# Reshaping a nanobody against a bacterial thioredoxin

The surface our nanobody covered belonged to a thioredoxin from Betaproteobacteria. It ran from a helix, across the edge of a beta sheet, to a patch near the C-terminus.

The target sequence: MPPSPRPFSVICLCAEWCPTCREYQFVFRQVGQAFPNLRFRWLDIEIDTEAVGDLDIENFPTLLIHRESSVLFYGVMRPMTENLVRLLEHISGFSTAECHDYIRASSMHRQWQTSPEIRHLVELISRDDK

The starting nanobody: QVQLQESGGGLVQAGGSLRLSCAASGSIPSNSVFGWYRQAPGKEREFVAGISSAGLAAYADSVKGRFTISRDNAKNTVYLQMNSLKPEDTAVYYCAVGIYDRTKYGLYIIDGNEYWGQGTQVTVSS

Backbone model:
């Protein structure tokens, strides 16, 4: 029986000089323990510059959630545990068909799929995850 | 492979102070973070304070200004100085270390890559 693919990757984009980011790292880790079937990755915008590239990050924390090539969330997240948990409870159970419908559900969701900066990050992370 | 031992708990009157210690043994990567968590009876475990390898601290709102976390890397020991204690601080306090896997792009949280101590009881009487 082949191993199941990992359904979702959760990426946090932050900076160590930001106090909110330092606190959110512990929130992010706690949520990761509650969702052990998802991958959780922390990128520092000043260290992980190749992956971040030209991505426009105006506020922290910024999250990117993707399943394979499909982007399910990109944006600033208020730094409370319940906000991330609610989002993950909503999307982490999606079937492939539900993901396909969700990424096309609005112009904003569709823009995430074609943004060169978001695609760059997803492609690099997906290769590194292998 | 990492073992944590908490000490310093006990009974103290409201307004008092305690200093918790967490001694770590085993192989501790430089990118590790240490945290203190607490669990009161009938409640979920909650974050109290954390400290990075660089000494940058974070605190839960309920303890800011009263608790101070510090780290002695030479001794692999983390401390939690708890001042102005309240009955609401009564809980079992746990030390934890989170180990990240440094990848080409970022820090990756691997399932099971967190180690916990056995806990130390703090009881604050009125």
């Amino acid at each position: 029986m082949p191993p199941s693919p990992r359904p979702f990757s959760v990426i946090c984009l932050c900076a160590e000089w930001c106090p909110t980011c330092r606190e959110y790292q512990f929130v992010f880790r706690q949520v990761g323990q509650a969702f052990p079937n998802l991958r959780f990755r922390w990128l520092d915008i000043e260290i992980d510059t190749e992956a971040v590239g030209d991505l426009d990050i105006e506020n922290f924390p910024t999250l990117l959630i993707h399943r394979e090539s499909s982007v399910l969330f990109y944006g600033v997240m208020r730094p409370m545990t319940e906000n991330l948990v609610r989002l993950l409870e909503h999307i982490s159970g999606f079937s492939t068909a539900e993901c396909h419908d969700y990424i096309r559900a609005s112009s904003m969701h569709r823009q995430w799929q074609t943004s060169p900066e978001i695609r760059h990050l997803v492609e690099l992370i997906s290769r590194d995850d292998k | 492979q990492v073992q944590l031992q908490e000490s310093g708990g006990g009974l103290v009157q409201a307004g008092g102070s305690l200093r918790l210690s967490c001694a770590a043994s085993g192989s501790i990567p430089s990118n590790s973070v240490f945290g203190w968590y607490r669990q009161a009876p009938g409640k979920e475990r909650e974050f109290v304070a954390g400290i990075s390898s660089a000494g940058l601290a974070a605190y839960a709102d309920s303890v800011k200004g009263r608790f101070t976390i510090s780290r002695d890397n030479a001794k692999n020991t983390v401390y939690l100085q708890m001042n102005s204690l309240k009955p609401e601080d009564t809980a079992v306090y746990y030390c934890a270390v989170g180990i990240y896997d440094r990848t080409k792009y970022g820090l990756y949280i691997i399932d099971g890559n967190e180690y916990w101590g056995q806990g130390t009881q703090v009881t604050v009487s009125s």

Nobody measured binding here; every structure and outcome came from a predictive model. Nanobody positions are numbered sequentially, without an antibody scheme. Each candidate carried swaps in the binder, made on the running best, which at first was the starting nanobody.

## L56Y + Y100R

Where L56Y + Y100R was made, predicted affinity fell sharply, and we kept the starting design. In CDR2, L56 had rested against target E16 and R22; in CDR3, Y100 had lain on target R29. The candidate had no reliable pose. Arginine beside arginine might repel, but either swap could have been responsible.

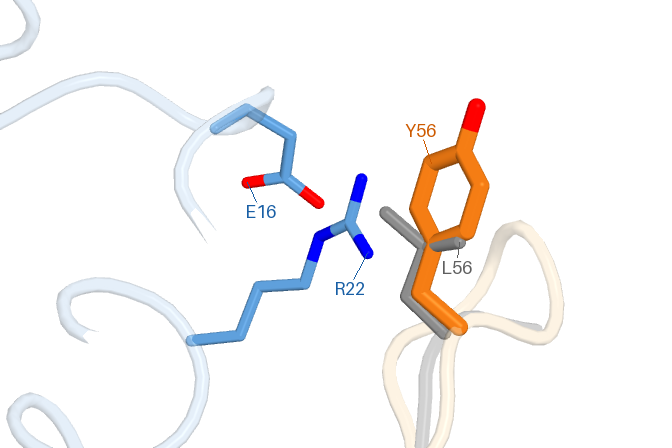
L56Y near target E16 and R22, with the old side chain gray, the new one orange and target residues blue. Here and below, any dashes link polar atoms that lie close in one sampled model; only those that persist from model to model count as bonds in the text.

## G98D + T103Y

With the running best as the baseline, G98D + T103Y kept predicted affinity about level and was set aside. Both sat in CDR3. G98 had only grazed target R29, whereas aspartate formed a salt bridge with it. Tyrosine traded T103's hydrogen bonds to target R41 and D128 for packing, plus a hydrogen bond to R39. Gains and losses may have cancelled.

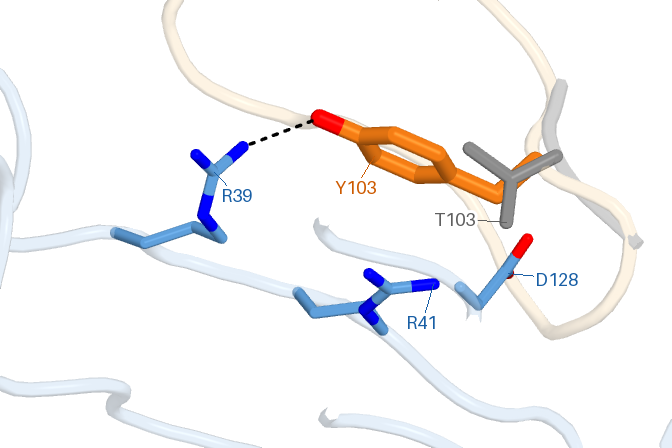
T103Y with target R39, R41 and D128.

## V33I + Y105L

V33I + Y105L made the nanobody bind far worse in the prediction, so we dropped it. V33, in CDR1, had touched target F26. Y105, in CDR3, had hydrogen-bonded to target E50 while nestling against A51, L124, I125 and D128. No dependable pose emerged. Losing that ring and hydroxyl was a plausible cause, though the pairing left it unproven.

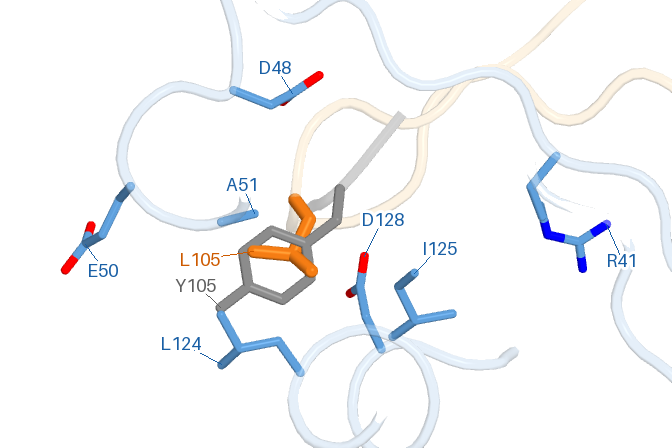
Y105L among target E50, A51, L124, I125 and D128.

## S52N + I110V

Our model estimated that S52N + I110V boosted binding, and this became the running best. In CDR2, serine had brushed target E16; asparagine brushed Q25 as well. Position 110, in CDR3, made no lasting contact either way. Such faint changes did not explain the gain.

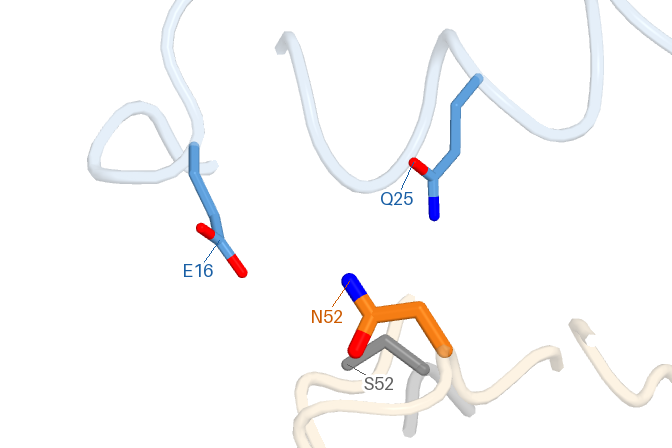
S52N beside target E16 and Q25.

## V33L

With V33L, predicted affinity climbed steeply, and we carried it forward. Valine had packed against target F26; leucine reached Q25 too. Its longer hydrophobic side chain probably fitted the helix surface better. This swap came alone, so it earned the credit, even as binder E114 lost its salt bridge to target R29.

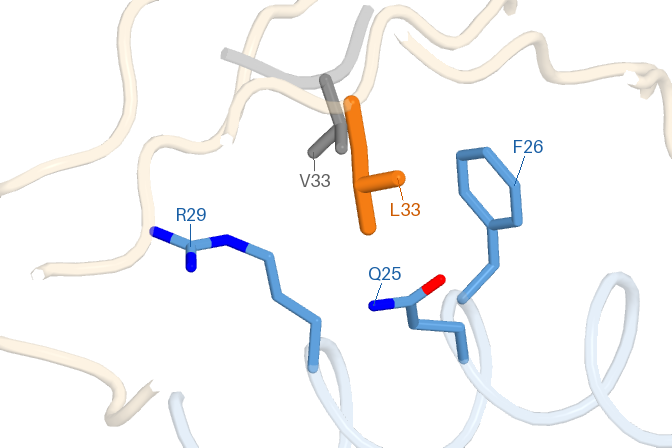
V33L with target Q25, F26 and R29.

## Y105R

Against the running best, Y105R greatly lowered predicted affinity and was discarded. The model could no longer place the binder with confidence. Arginine might have seemed a match for target E50 and D128, but tyrosine had also covered nonpolar A51, L124 and I125. Together with the leucine candidate, this suggested that the site favored an aromatic ring.

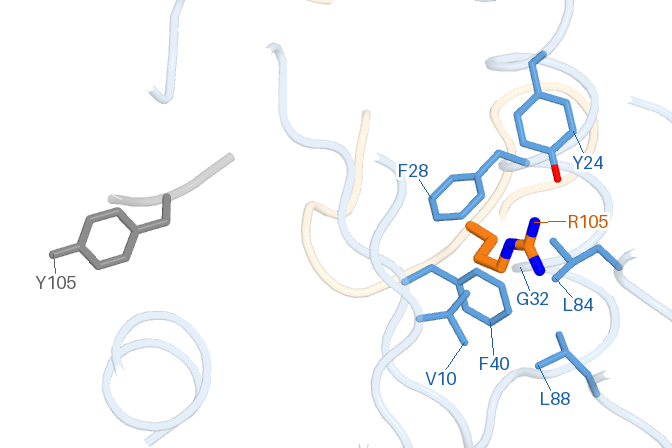
Y105R overlaid on the earlier design's pose, with target residues including Y24, F28 and F40.

## A58I + Y108L

A58I + Y108L made the binder's predicted grip weaker, and the running best stood. In CDR2, alanine had fitted against target R22, E23 and F26; isoleucine lost R22, and the salt bridge from binder K64 to target E23 disappeared. In CDR3, leucine 108 added target R39 to tyrosine's contact with R41. Crowding at 58 was a possible explanation.

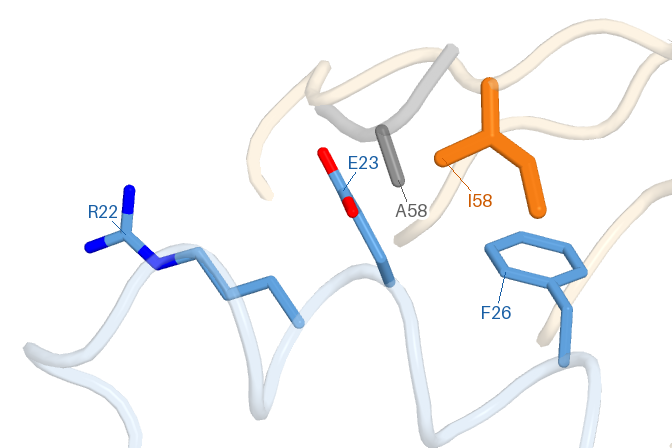
A58I against target R22, E23 and F26.

## L56E + G106L

The model estimated that L56E + G106L severely diminished binding, so neither swap stayed. L56 had leaned on target E16 and R22, and G106, in CDR3, had bonded through its backbone to target D48. No trustworthy pose remained. Glutamate might have been repelled by E16, or the loop might have needed glycine's flexibility.

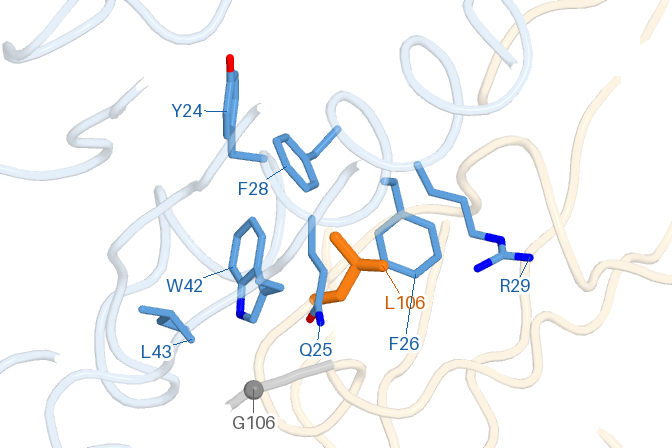
G106L overlaid on the earlier design's pose, with target residues including F28, W42 and L43.

## Y100W

Where Y100W was made, predicted affinity was roughly preserved, and we stayed with tyrosine. It had packed on target Q25 and R29; tryptophan kept Q25 but exchanged R29 for F28 and W42. The larger ring apparently found different neighbors of similar value.

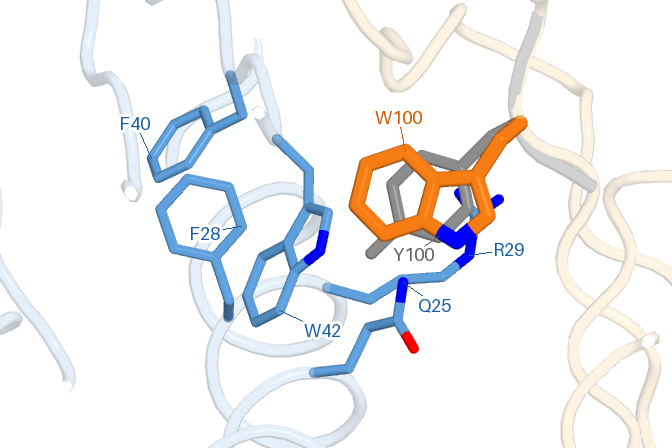
Y100W among target Q25, F28, R29 and W42.

## N113D + E114I

Relative to the running best, N113D + E114I left predicted affinity near baseline and was not adopted. Late in CDR3, position 113 kept its backbone hydrogen bond to target R29, a bond that needs no particular side chain. Isoleucine 114 added target Q30 to glutamate's contact with Q33, without evident benefit.

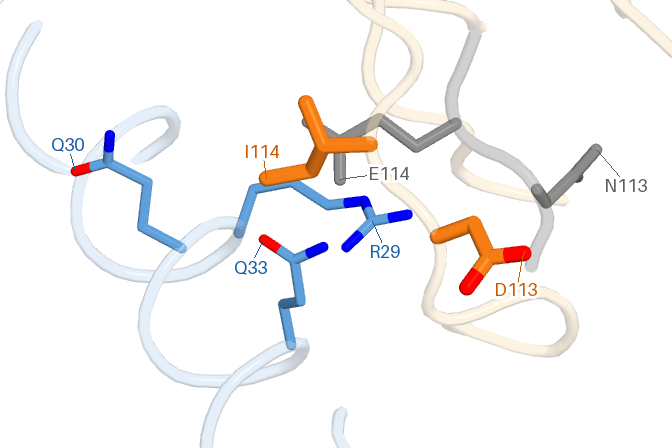
N113D + E114I with target R29, Q30 and Q33.

## N52R + A57W

N52R + A57W made the nanobody bind much worse, according to the model, and was abandoned. N52 had by now formed a hydrogen bond to target E16, which arginine merely skimmed. A57 had grazed target R22, while tryptophan found no stable partner. The pose shifted, perhaps because CDR2 could not accommodate the added bulk.

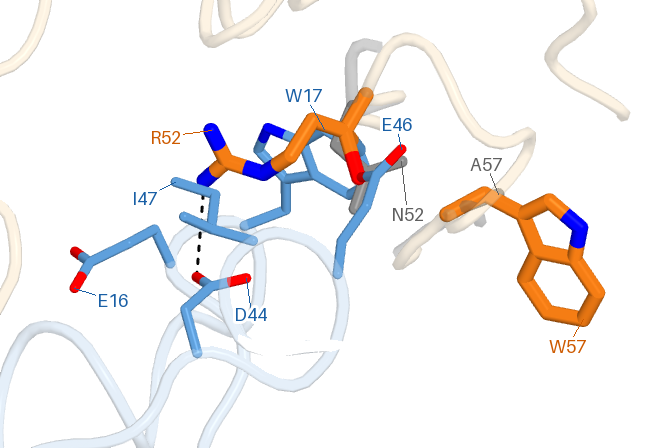
N52R + A57W near target E16, W17 and D44, with the old binder overlaid on the new pose.

## F34I + E114Q

Our model estimated that F34I + E114Q strengthened binding, giving a new running best. Position 34, in CDR1, stayed at the fringe of target F26, and glutamine 114 lay on target Q33 as glutamate had. Elsewhere, binder L33 reached target R29 and binder N52 reached F26. The loops may have settled better, though neither swap could claim that alone.

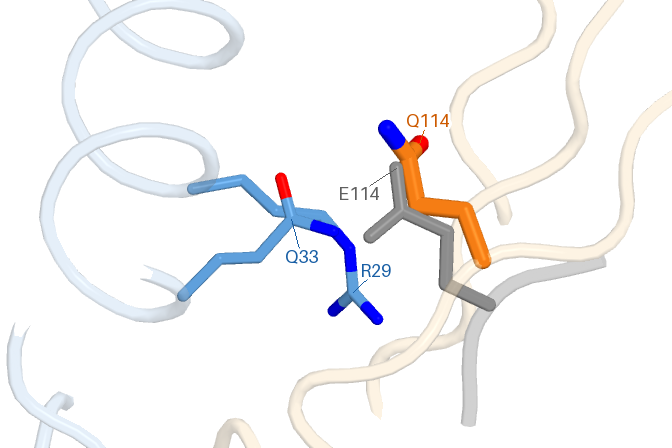
E114Q beside target R29 and Q33.

## L56G + Y108I

With L56G + Y108I, predicted affinity rose, and both swaps were kept. Glycine gave up leucine's packing on target R22, while isoleucine preserved tyrosine's contacts with target R39 and R41. Binder N52 gained a hydrogen bond to target Q25 as binder S53 lost its own. Glycine may have freed CDR2, and beta-branched isoleucine suits an extended strand, but their effects were inseparable.

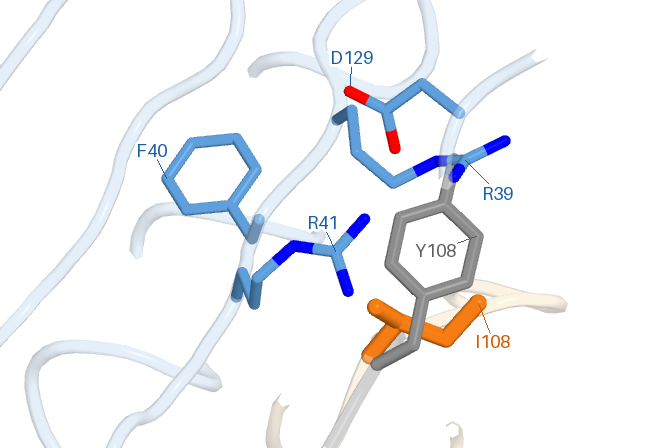
Y108I with target R39, F40 and R41.

## G98S + Q114I

Measured against the running best in the model, G98S + Q114I lowered affinity and was rejected. Serine made a hydrogen bond to target R29 that glycine had lacked, but isoleucine loosened glutamine's contact with target Q33, and binder D111 lost its backbone bond to R29. Since isoleucine 114 had appeared in a neutral candidate, context probably mattered.

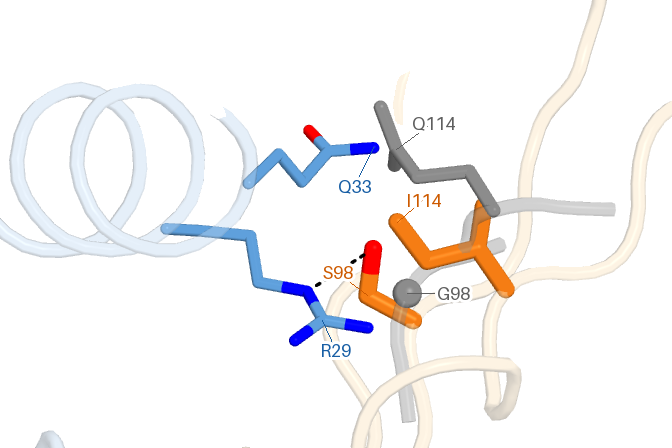
G98S + Q114I near target R29 and Q33.

## G56K + L107R

G56K + L107R made predicted binding worse, leaving the running best unchanged. Where glycine had hardly met target R22, lysine pressed a like charge against it, a likely penalty. In CDR3, arginine 107 retained leucine's backbone pairing with target W42, yet binder Y100 and D111 lost contact with target R29. Either swap might have contributed.

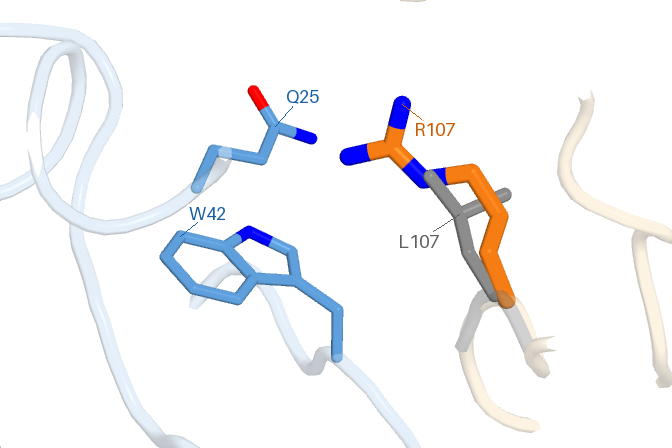
L107R beside target Q25 and W42.

## What this target wanted

The overall best carried V33L + F34I + S52N + L56G + Y108I + I110V + E114Q. It had a confidently modelled interface and was predicted to bind far better than the start.

Its sequence: QVQLQESGGGLVQAGGSLRLSCAASGSIPSNSLIGWYRQAPGKEREFVAGINSAGGAAYADSVKGRFTISRDNAKNTVYLQMNSLKPEDTAVYYCAVGIYDRTKYGLIIVDGNQYWGQGTQVTVSS

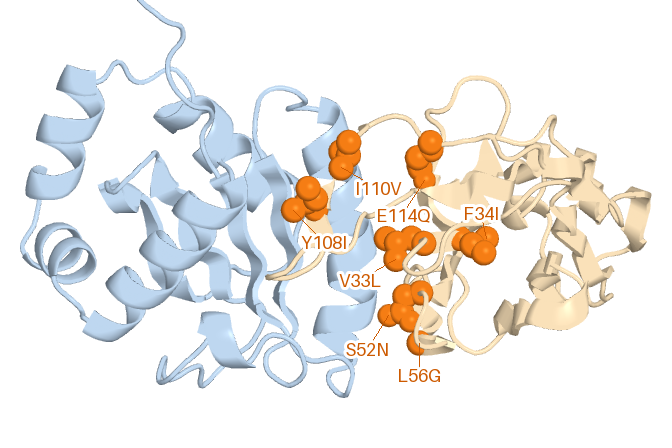
The whole final complex, with the target pale blue, the binder pale orange and side chains that differ from the start as orange spheres.

The predictions favored a CDR3 laid along the target's sheet edge, with the backbones of binder L107 and I109 paired to target W42 and F40. They favored tyrosine at binder 105, covering the patch around target A51, L124 and I125. Nearby, binder R102 and G106 held target D48, and binder T103 bonded to target R41 and D128.

On the target's helix, the clearest predicted gain came from leucine at binder 33, against Q25, F26 and R29. Binder F47 and K64 met target F26 and E23. Binder 100 accepted either tyrosine or tryptophan. With less certainty, the predictions favored asparagine at binder 52, small residues at 56 to 58, isoleucine at 108 and glutamine at 114.

They argued against replacing binder Y105 and, from paired swaps only, against enlarging G106, adding bulk to CDR2, or putting positive charge beside target R22 or R29. An extra hydrogen bond or salt bridge was no guarantee of better predicted binding.